# Shaping a nanobody against the small subunit of assimilatory nitrite reductase

The target is the small subunit of assimilatory nitrite reductase, an enzyme that reduces nitrite to ammonium.

Target sequence: MNWLDICSLDEINPLGSRVVAGPKGDIAIFRAADDQVFALDDRCPHKGGPLSQGLIYGKRVACPLHNWQIELESGEAVAPDQGCAHRHPVRVENGRVLLGLDSVALCA

Starting nanobody: EVKLVESGGGLVQPGGSLRLSCAASGGTLEYYYVGWYRQTPGKQRDLVADISYFGGTNYGDSVKGRFTISRDNTKNTVYLQMNSLKPEDTAVYYCARASHYLIRPRPEDYAYWGQGTQVTVSS

Folding the sequences together gives this model.
């Protein structure tokens, strides 16, 4: 797996996200309040709205188009909604956010 | 040093079309987001559109369906096709290249800006 050094964790606001261009579409990298990071396709499973523009609370993001909640850890929509955003490998190492662009993790 | 030069602006009637070009020299646009912004006097610059290295596009709400951003990496150039122009589209249009490889920039994350080209939509 090839890890790309994207940015410093400090360049992503807590409870915020940054968008990274991927070969199959945009990827949103989310930072939770405890500084864990998560990477999902930047499209809501409902109608493709950009998850990066949604509000983050806890480990969930609310899609800005229709307020579907997506679990950041799994990429799955919260019941009663159904669907998922595909996950991408992401980690923090020495304060740097690393992203795996050549891998796609399916929903949990 | 990367230098960006916009061209293609001018005066056009409502409903008309213009094609803006942003040509770069002294460096490549290929690996970076490139954006078009517009500004009216007394206002901050507003995003019109941006395009990623992989060709993914993003548009401001007021121009969706009317404007198309594209890039030609062999010519180191980005274009903005503006159709169905309205008086509200009157502004100076700037192109800009991101500071960071692959990351969609926030407005403060652009390293290079062109000088701007005036677009005026009036009868």
């Amino acid at each position: 797996m090839n890890w790309l050094d994207i940015c410093s964790l400090d360049e992503i606001n807590p409870l915020g996200s940054r968008v990274v261009a991927g070969p199959k579409g945009d990827i949103a990298i989310f930072r939770a309040a405890d500084d864990q990071v998560f990477a999902l396709d930047d499209r809501c499973p409902h109608k493709g709205g950009p998850l990066s523009q949604g509000l983050i609370y806890g480990k969930r993001v609310a899609c800005p188009l229709h307020n579907w909640q997506i679990e950041l850890e799994s990429g799955e929509a919260v019941a009663p909604d159904q669907g998922c955003a595909h996950r991408h490998p992401v980690r923090v190492e020495n304060g740097r956010v690393l992203l795996g662009l050549d891998s796609v993790a399916l929903c949990a | 040093e990367v230098k960006l030069v916009e061209s293609g602006g001018g005066l056009v009637q409502p409903g008309g079309s213009l094609r803006l070009s942003c040509a770069a020299s002294g460096g490549t646009l290929e690996y970076y987001y490139v954006g078009w912004y517009r500004q009216t006097p007394g206002k901050q610059r507003d995003l019109v559109a941006d395009i990623s290295y992989f060709g993914g596009t993003n548009y401001g709400d007021s121009v969706k369906g009317r404007f198309t951003i594209s890039r030609d990496n062999t010519k180191n150039t980005v274009y903005l096709q503006m159709n169905s122009l309205k008086p509200e589209d009157t502004a100076v249009y700037y192109c800009a290249r991101a500071s960071h490889y692959l990351i969609r920039p926030r407005p403060e994350d652009y390293a290079y800006w062109g000088q701007g080209t005036q677009v005026t939509v009036s009868s």

The site on the target takes in two strand segments, Leu4 to Cys7 and Ser17 to Ala21, together with Asp26 in a strand, Glu11 in a helix, and Gly22, Pro23 and Leu101 in loops. Residues are numbered sequentially along each chain, without an antibody scheme. All structures and binding outcomes here come from computation, not measurement. Each mutant is made from and compared with the working design, the best one so far.

## 1. Phe54 to Tyr

Changing Phe54 to Tyr in the binder's CDR2 is predicted to improve binding, and this mutant becomes the working design. The starting nanobody cannot be placed reliably on the target, whereas Tyr54 rests against target Ala21, Gly22 and Pro23. Aromatic rings stack well on proline, though these contacts do not explain why the added hydroxyl helps.

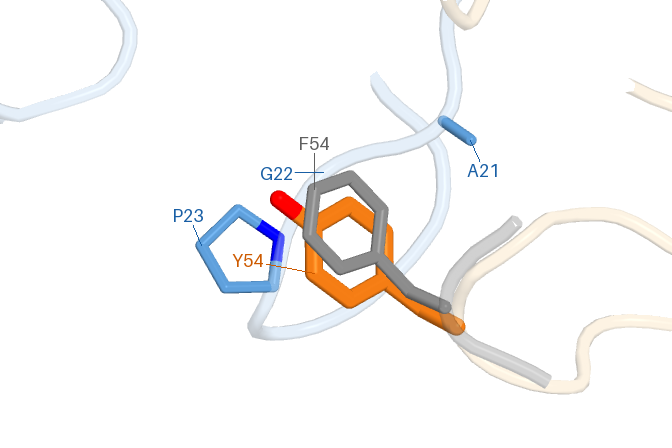
Phe54 to Tyr, with the old side chain in gray, the new one in orange, and target Ala21, Gly22 and Pro23 in blue. In every panel, a dashed line is a polar contact in that particular model; the text counts only contacts that most of the models share.

## 2. Ile103 to Leu

With Ile103 changed to Leu in CDR3, the mutant ranks far higher and is kept. Isoleucine meets only target Ile6, while leucine also reaches Cys7 and Arg18. The two are equal in size, so the gain probably comes from shape: leucine branches farther from the backbone.

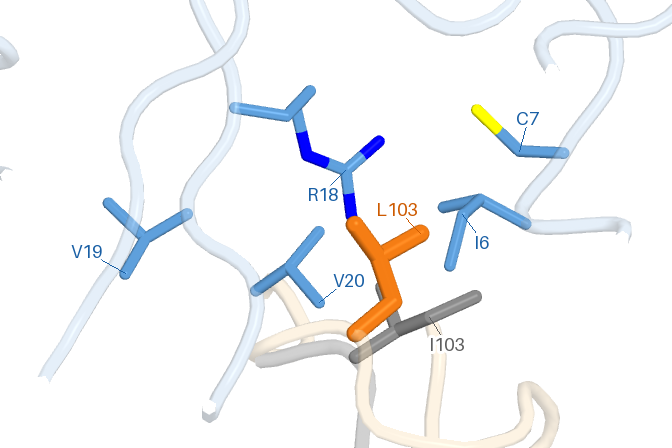
Ile103 to Leu, beside target Ile6, Cys7, Arg18, Val19 and Val20.

## 3. His100 to Tyr

The CDR3 change His100 to Tyr comes out far behind in the prediction. Histidine makes a hydrogen bond to target Glu11, and with tyrosine the nanobody has no dependable placement. The longer side chain may be unable to present its polar group at the same spot.

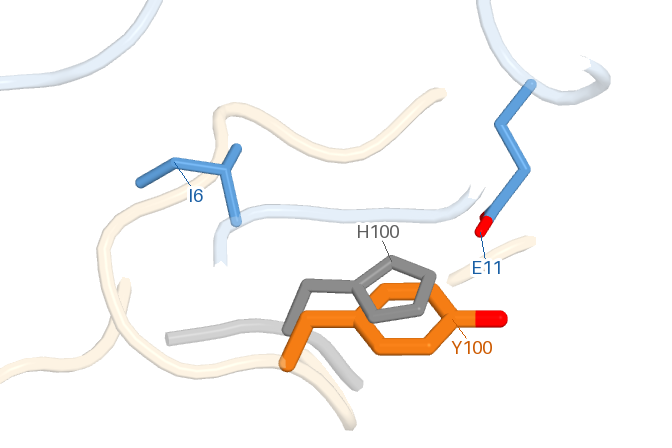
His100 to Tyr, laid onto the earlier design's pose, with target Ile6 and Glu11.

## 4. Ser99 to Lys

Changing Ser99 to Lys in CDR3 gives a higher predicted affinity, and the change is carried forward. Serine has no consistent partner, while lysine just grazes target Glu11. Attraction between opposite charges may help, although no salt bridge appears.

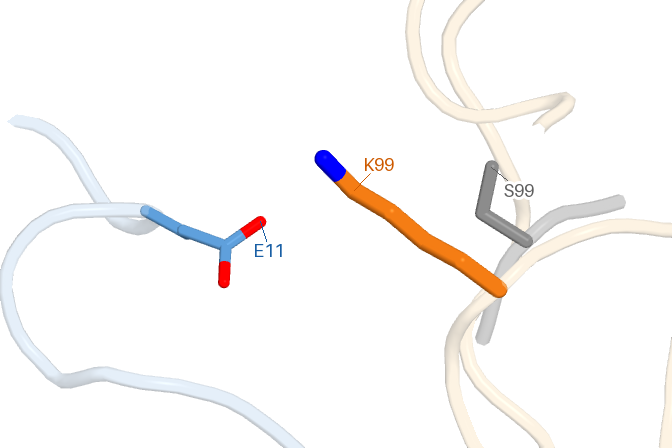
Ser99 to Lys, with target Glu11.

## 5. Tyr101 to Asp

Changing the binder's Tyr101 to Asp in CDR3 is predicted to impair binding, so tyrosine stays. Its light contact with target Asp5 and Ile6 disappears with the shorter aspartate. A negative charge may also be unwelcome near the acidic Asp5.

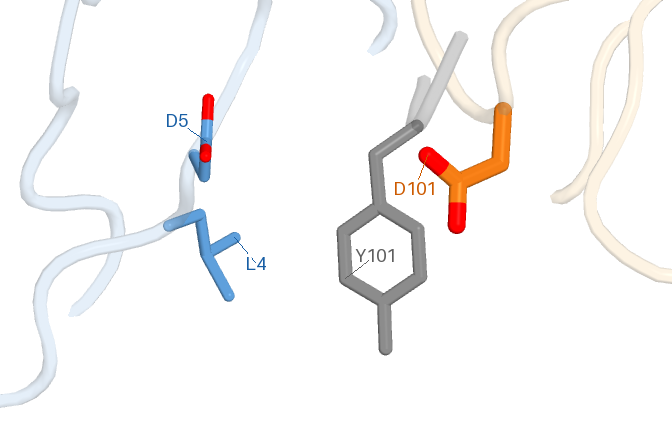
Tyr101 to Asp, near target Leu4 and Asp5.

## 6. Leu103 to Trp

The Leu103 to Trp mutant ranks far lower. Leucine nestles against target Ile6, Cys7 and Arg18, but with tryptophan no convincing complex emerges. The rigid double ring is probably too large for this patch.

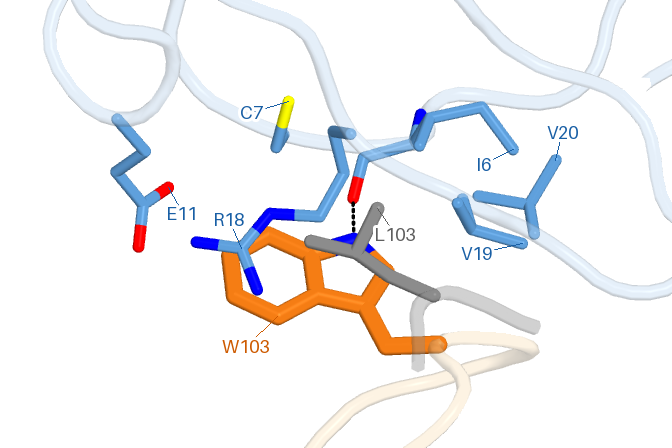
Leu103 to Trp, with target Ile6, Cys7, Glu11, Arg18, Val19 and Val20.

## 7. Tyr54 to Leu

When Tyr54 changes to Leu, predicted affinity is much lower. Tyrosine covers target Ala21, Gly22 and Pro23, whereas leucine retains only Pro23. The binder's Tyr53 picks up Ala21 without making up the loss. A flat ring seems better suited to lying along this stretch of small residues.

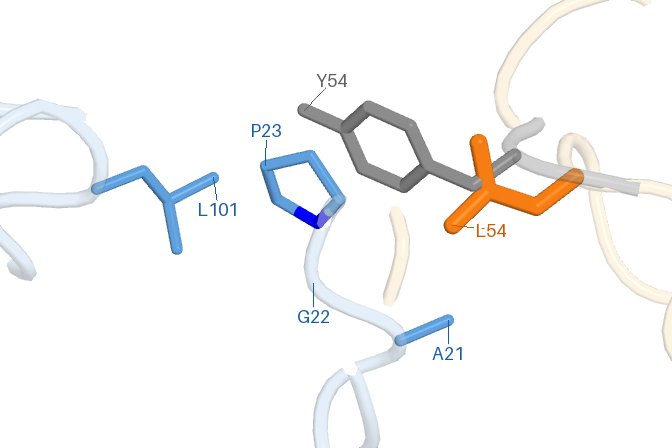
Tyr54 to Leu, beside target Ala21, Gly22, Pro23 and Leu101.

## 8. His100 to Arg

His100 to Arg comes out behind in the prediction. Histidine lies against target Cys7 and hydrogen-bonds to Glu11. Arginine forms a salt bridge with Glu11 but brings its charge close to target Arg96, and both it and binder Leu103 lack the earlier contact with Cys7. Repulsion and looser packing plausibly outweigh the new ion pair.

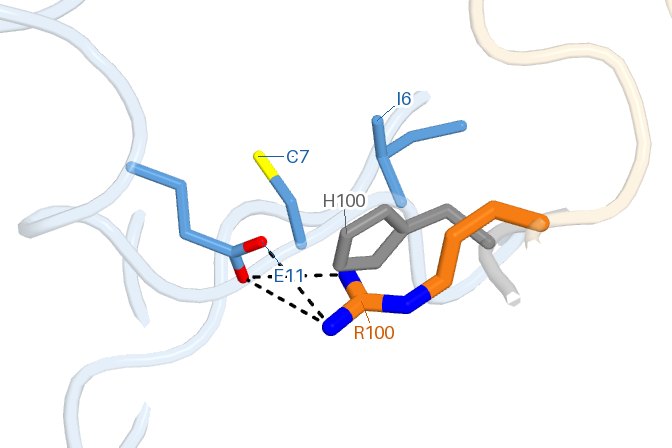
His100 to Arg, with target Ile6, Cys7 and Glu11.

## 9. Gly56 to Thr and Arg106 to Tyr

Together, Gly56 to Thr in CDR2 and Arg106 to Tyr in CDR3 rank higher, and both enter the working design. Position 56 has no lasting target contact before or after. Arg106 lies against target Arg18, putting two positive charges together, and tyrosine keeps the contact without the charge. Relief of that repulsion is a reasonable explanation, but neither change is tested alone.

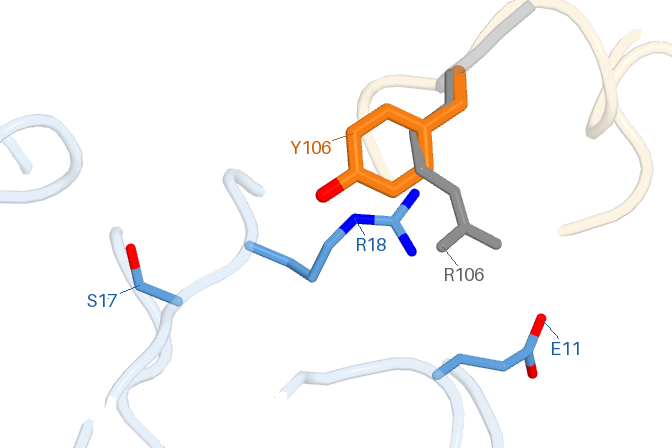
Arg106 to Tyr, near target Glu11, Ser17 and Arg18.

## 10. Tyr101 to Pro

Changing binder Tyr101 to Pro is predicted to impair binding severely. The faint contact with target Asp5 and Ile6 goes, binder His100 leaves target Cys7, and binder Leu102 shifts from target Val20 to Ala21. Binder Tyr33 gains hydrogen bonds to the target's Ala21 backbone and Asp26, and binder Asp109 no longer sits close to the like-charged target Glu11, yet these do not compensate. Proline's restricted backbone probably reshapes CDR3.

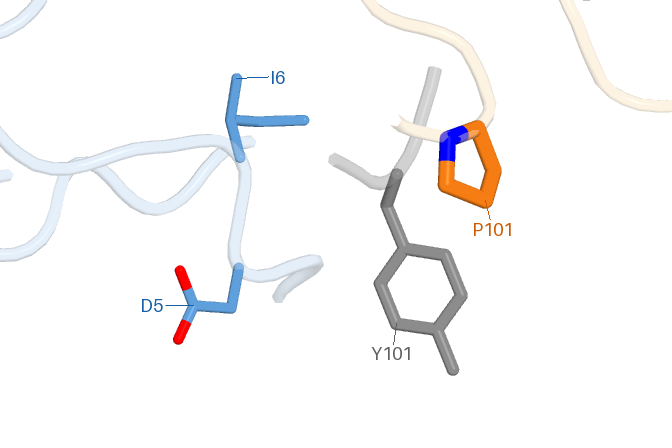
Tyr101 to Pro, with target Asp5 and Ile6.

## 11. Tyr110 to Glu

With Tyr110 changed to Glu in CDR3, predicted affinity is lower. Neither residue holds a contact with the target, so the effect looks indirect, perhaps through loop shape. Binder His100, Leu102 and Leu103 lose their packing against target Cys7, Val20 and Ile6, respectively. Binder Tyr33 now meets target Val20 and hydrogen-bonds to the Ala21 backbone and Asp26, apparently a poor exchange.

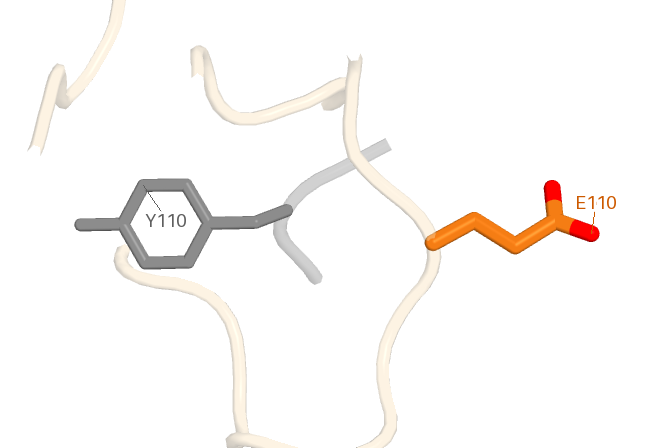
Tyr110 to Glu, with the old binder laid onto the new pose and no target residue near enough to draw.

## 12. Pro105 to Leu

The CDR3 mutant Pro105 to Leu ranks far lower. Proline only brushes target Arg18, yet with leucine the nanobody's position becomes uncertain. So small a contact hardly explains the loss, and proline may instead be holding the loop in shape.

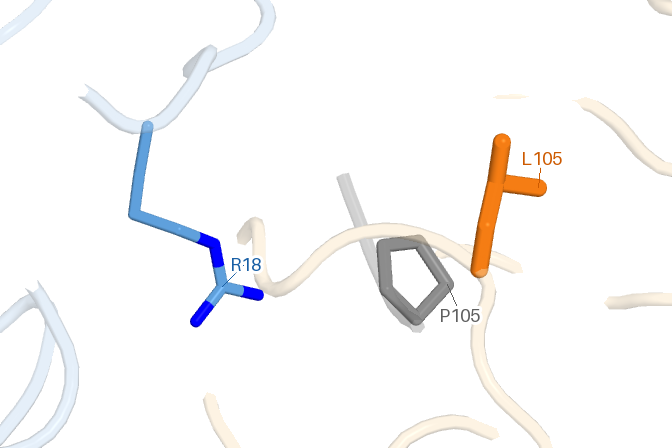
Pro105 to Leu, laid onto the earlier design's pose, with target Arg18.

## 13. Leu102 to Tyr and Tyr106 to Arg

Pairing Leu102 to Tyr with Tyr106 to Arg, both in CDR3, puts the mutant far behind in the prediction. Leu102 sits on target Val20 and shares a backbone hydrogen bond with Ala21, and tyrosine gives up both for Leu4 and Ile6. Arg106 restores the like-charge pairing with target Arg18. Binder Tyr33 and His100 also lose their packing on target Ala21 and Cys7, respectively. Either change, or both, could be responsible.

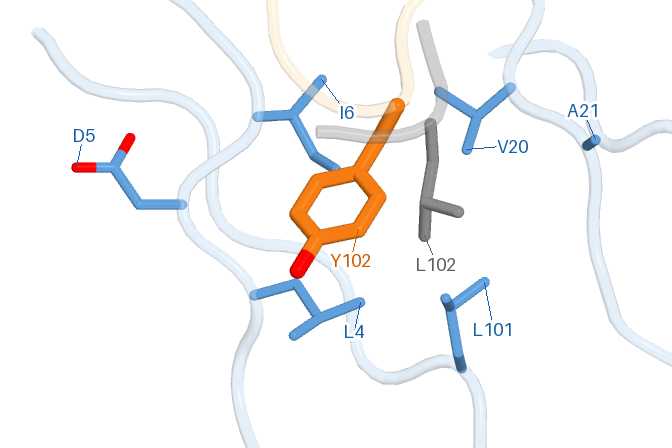
Leu102 to Tyr, with target Leu4, Asp5, Ile6, Val20, Ala21 and Leu101.

## 14. Leu102 to Phe

Leu102 to Phe is predicted to impair binding. The backbone hydrogen bond with target Ala21 survives, but the ring settles against target Leu4 and Leu101 instead of Val20. Both side chains are hydrophobic, which suggests that the fit against Val20 matters more than added nonpolar surface.

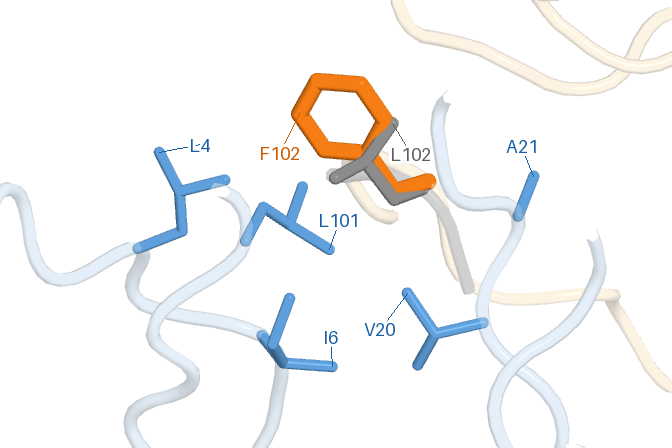
Leu102 to Phe, beside target Leu4, Ile6, Val20, Ala21 and Leu101.

## 15. Leu103 to Phe

Changing Leu103 to Phe leaves predicted affinity much lower. Leucine's fit against target Ile6, Cys7 and Arg18 gives way to a complex that cannot be modelled reliably, as with tryptophan. This spot appears to need leucine's particular shape and to have little room for a ring.

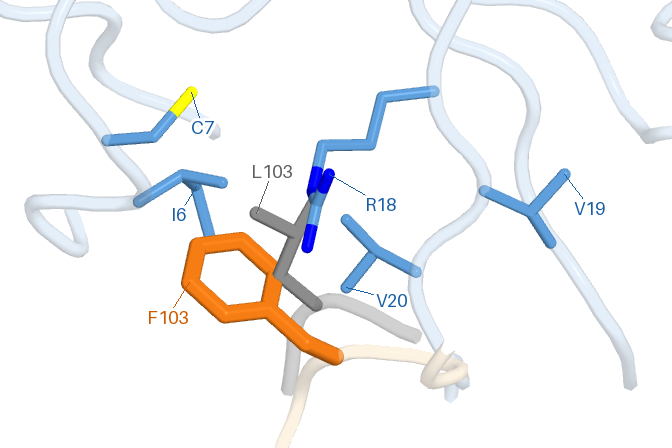
Leu103 to Phe, with target Ile6, Cys7, Arg18, Val19 and Val20.

## 16. Tyr54 to His and Leu102 to Ile

The mutant combining Tyr54 to His and Leu102 to Ile ranks far lower. His54 still covers target Ala21, Gly22 and Pro23 and adds a hydrogen bond to the Gly22 backbone. Ile102 keeps target Val20 and the Ala21 backbone bond and adds Ile6. Binder Tyr53 and Tyr101 gain packing on target Ala21 and Leu4, respectively. The contacts do not explain the drop, and it cannot be assigned to either change.

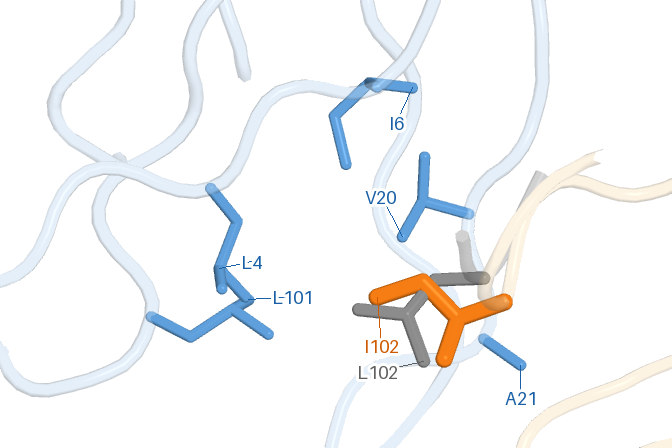
Leu102 to Ile, near target Leu4, Ile6, Val20, Ala21 and Leu101.

## 17. Ala98 to Ser and Tyr110 to Glu

Ala98 to Ser with Tyr110 to Glu, both in CDR3, comes out far behind in the prediction. Neither position engages the target consistently, before or after. The interface rearranges as in mutant 10, with binder His100 leaving target Cys7 and binder Leu102 moving from target Val20 to Ala21. Since Tyr110 to Glu alone costs less, Ser98 seems to add a penalty in this combination, perhaps by disturbing the base of the loop.

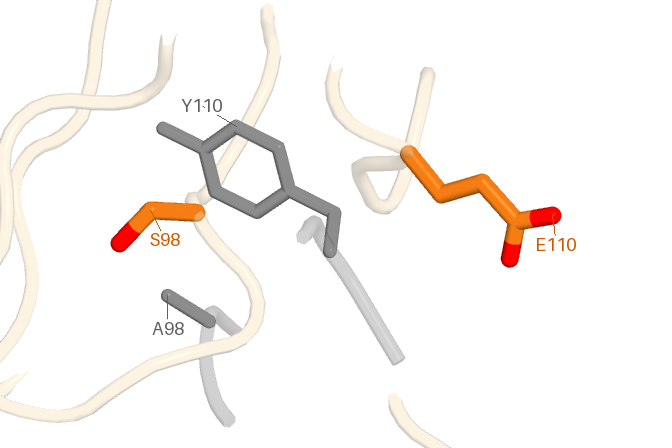
Ala98 to Ser and Tyr110 to Glu, with no target residue near enough to draw.

## The final design and what the target wants

The best design overall is mutant 9, carrying Phe54 to Tyr, Gly56 to Thr, Ser99 to Lys, Ile103 to Leu and Arg106 to Tyr. It ranks far higher than the start, and its interface is predicted with confidence.

Final nanobody: EVKLVESGGGLVQPGGSLRLSCAASGGTLEYYYVGWYRQTPGKQRDLVADISYYGTTNYGDSVKGRFTISRDNTKNTVYLQMNSLKPEDTAVYYCARAKHYLLRPYPEDYAYWGQGTQVTVSS

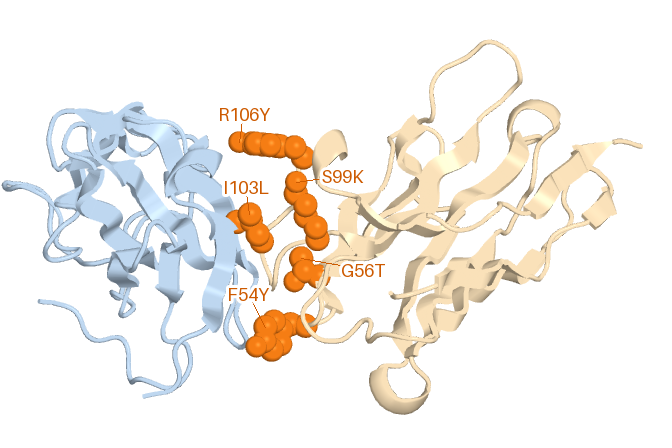
The whole final complex, with the target in pale blue, the binder in pale orange and the side chains that differ from the start as orange spheres.

CDR3 carries most of the modelled interface. Binder Leu102 and Arg104 make backbone-to-backbone hydrogen bonds with target Ala21 and Val19, respectively. Arg104 also rests on Val19, hydrogen-bonds through its backbone to target Arg18 and forms a salt bridge with target Asp26. Binder Asp109 pairs with target Arg18 despite lying near Glu11, and Tyr33 in CDR1 leans on target Ala21. Alternatives at binder positions 33, 104 and 109 are untested.

The predictions favor leucine at both 102 and 103, the first against target Val20 and the second against Ile6, Cys7 and Arg18. They favor histidine at 100 for target Cys7 and Glu11, lysine at 99 near that same glutamate, and tyrosine at 54 across target Ala21 to Pro23. An uncharged tyrosine at 106 beside target Arg18 is also favored, at least together with Thr56.

They argue against aromatic rings at 102 or 103, against placing positive charge beside the target's arginines, and against the replacements tried for binder Tyr101, Pro105 and Tyr110, which touch the target little or not at all but may support the loop. Extra hydrogen bonds or a new salt bridge do not rescue predicted binding in the mutants that loosen CDR3's packing.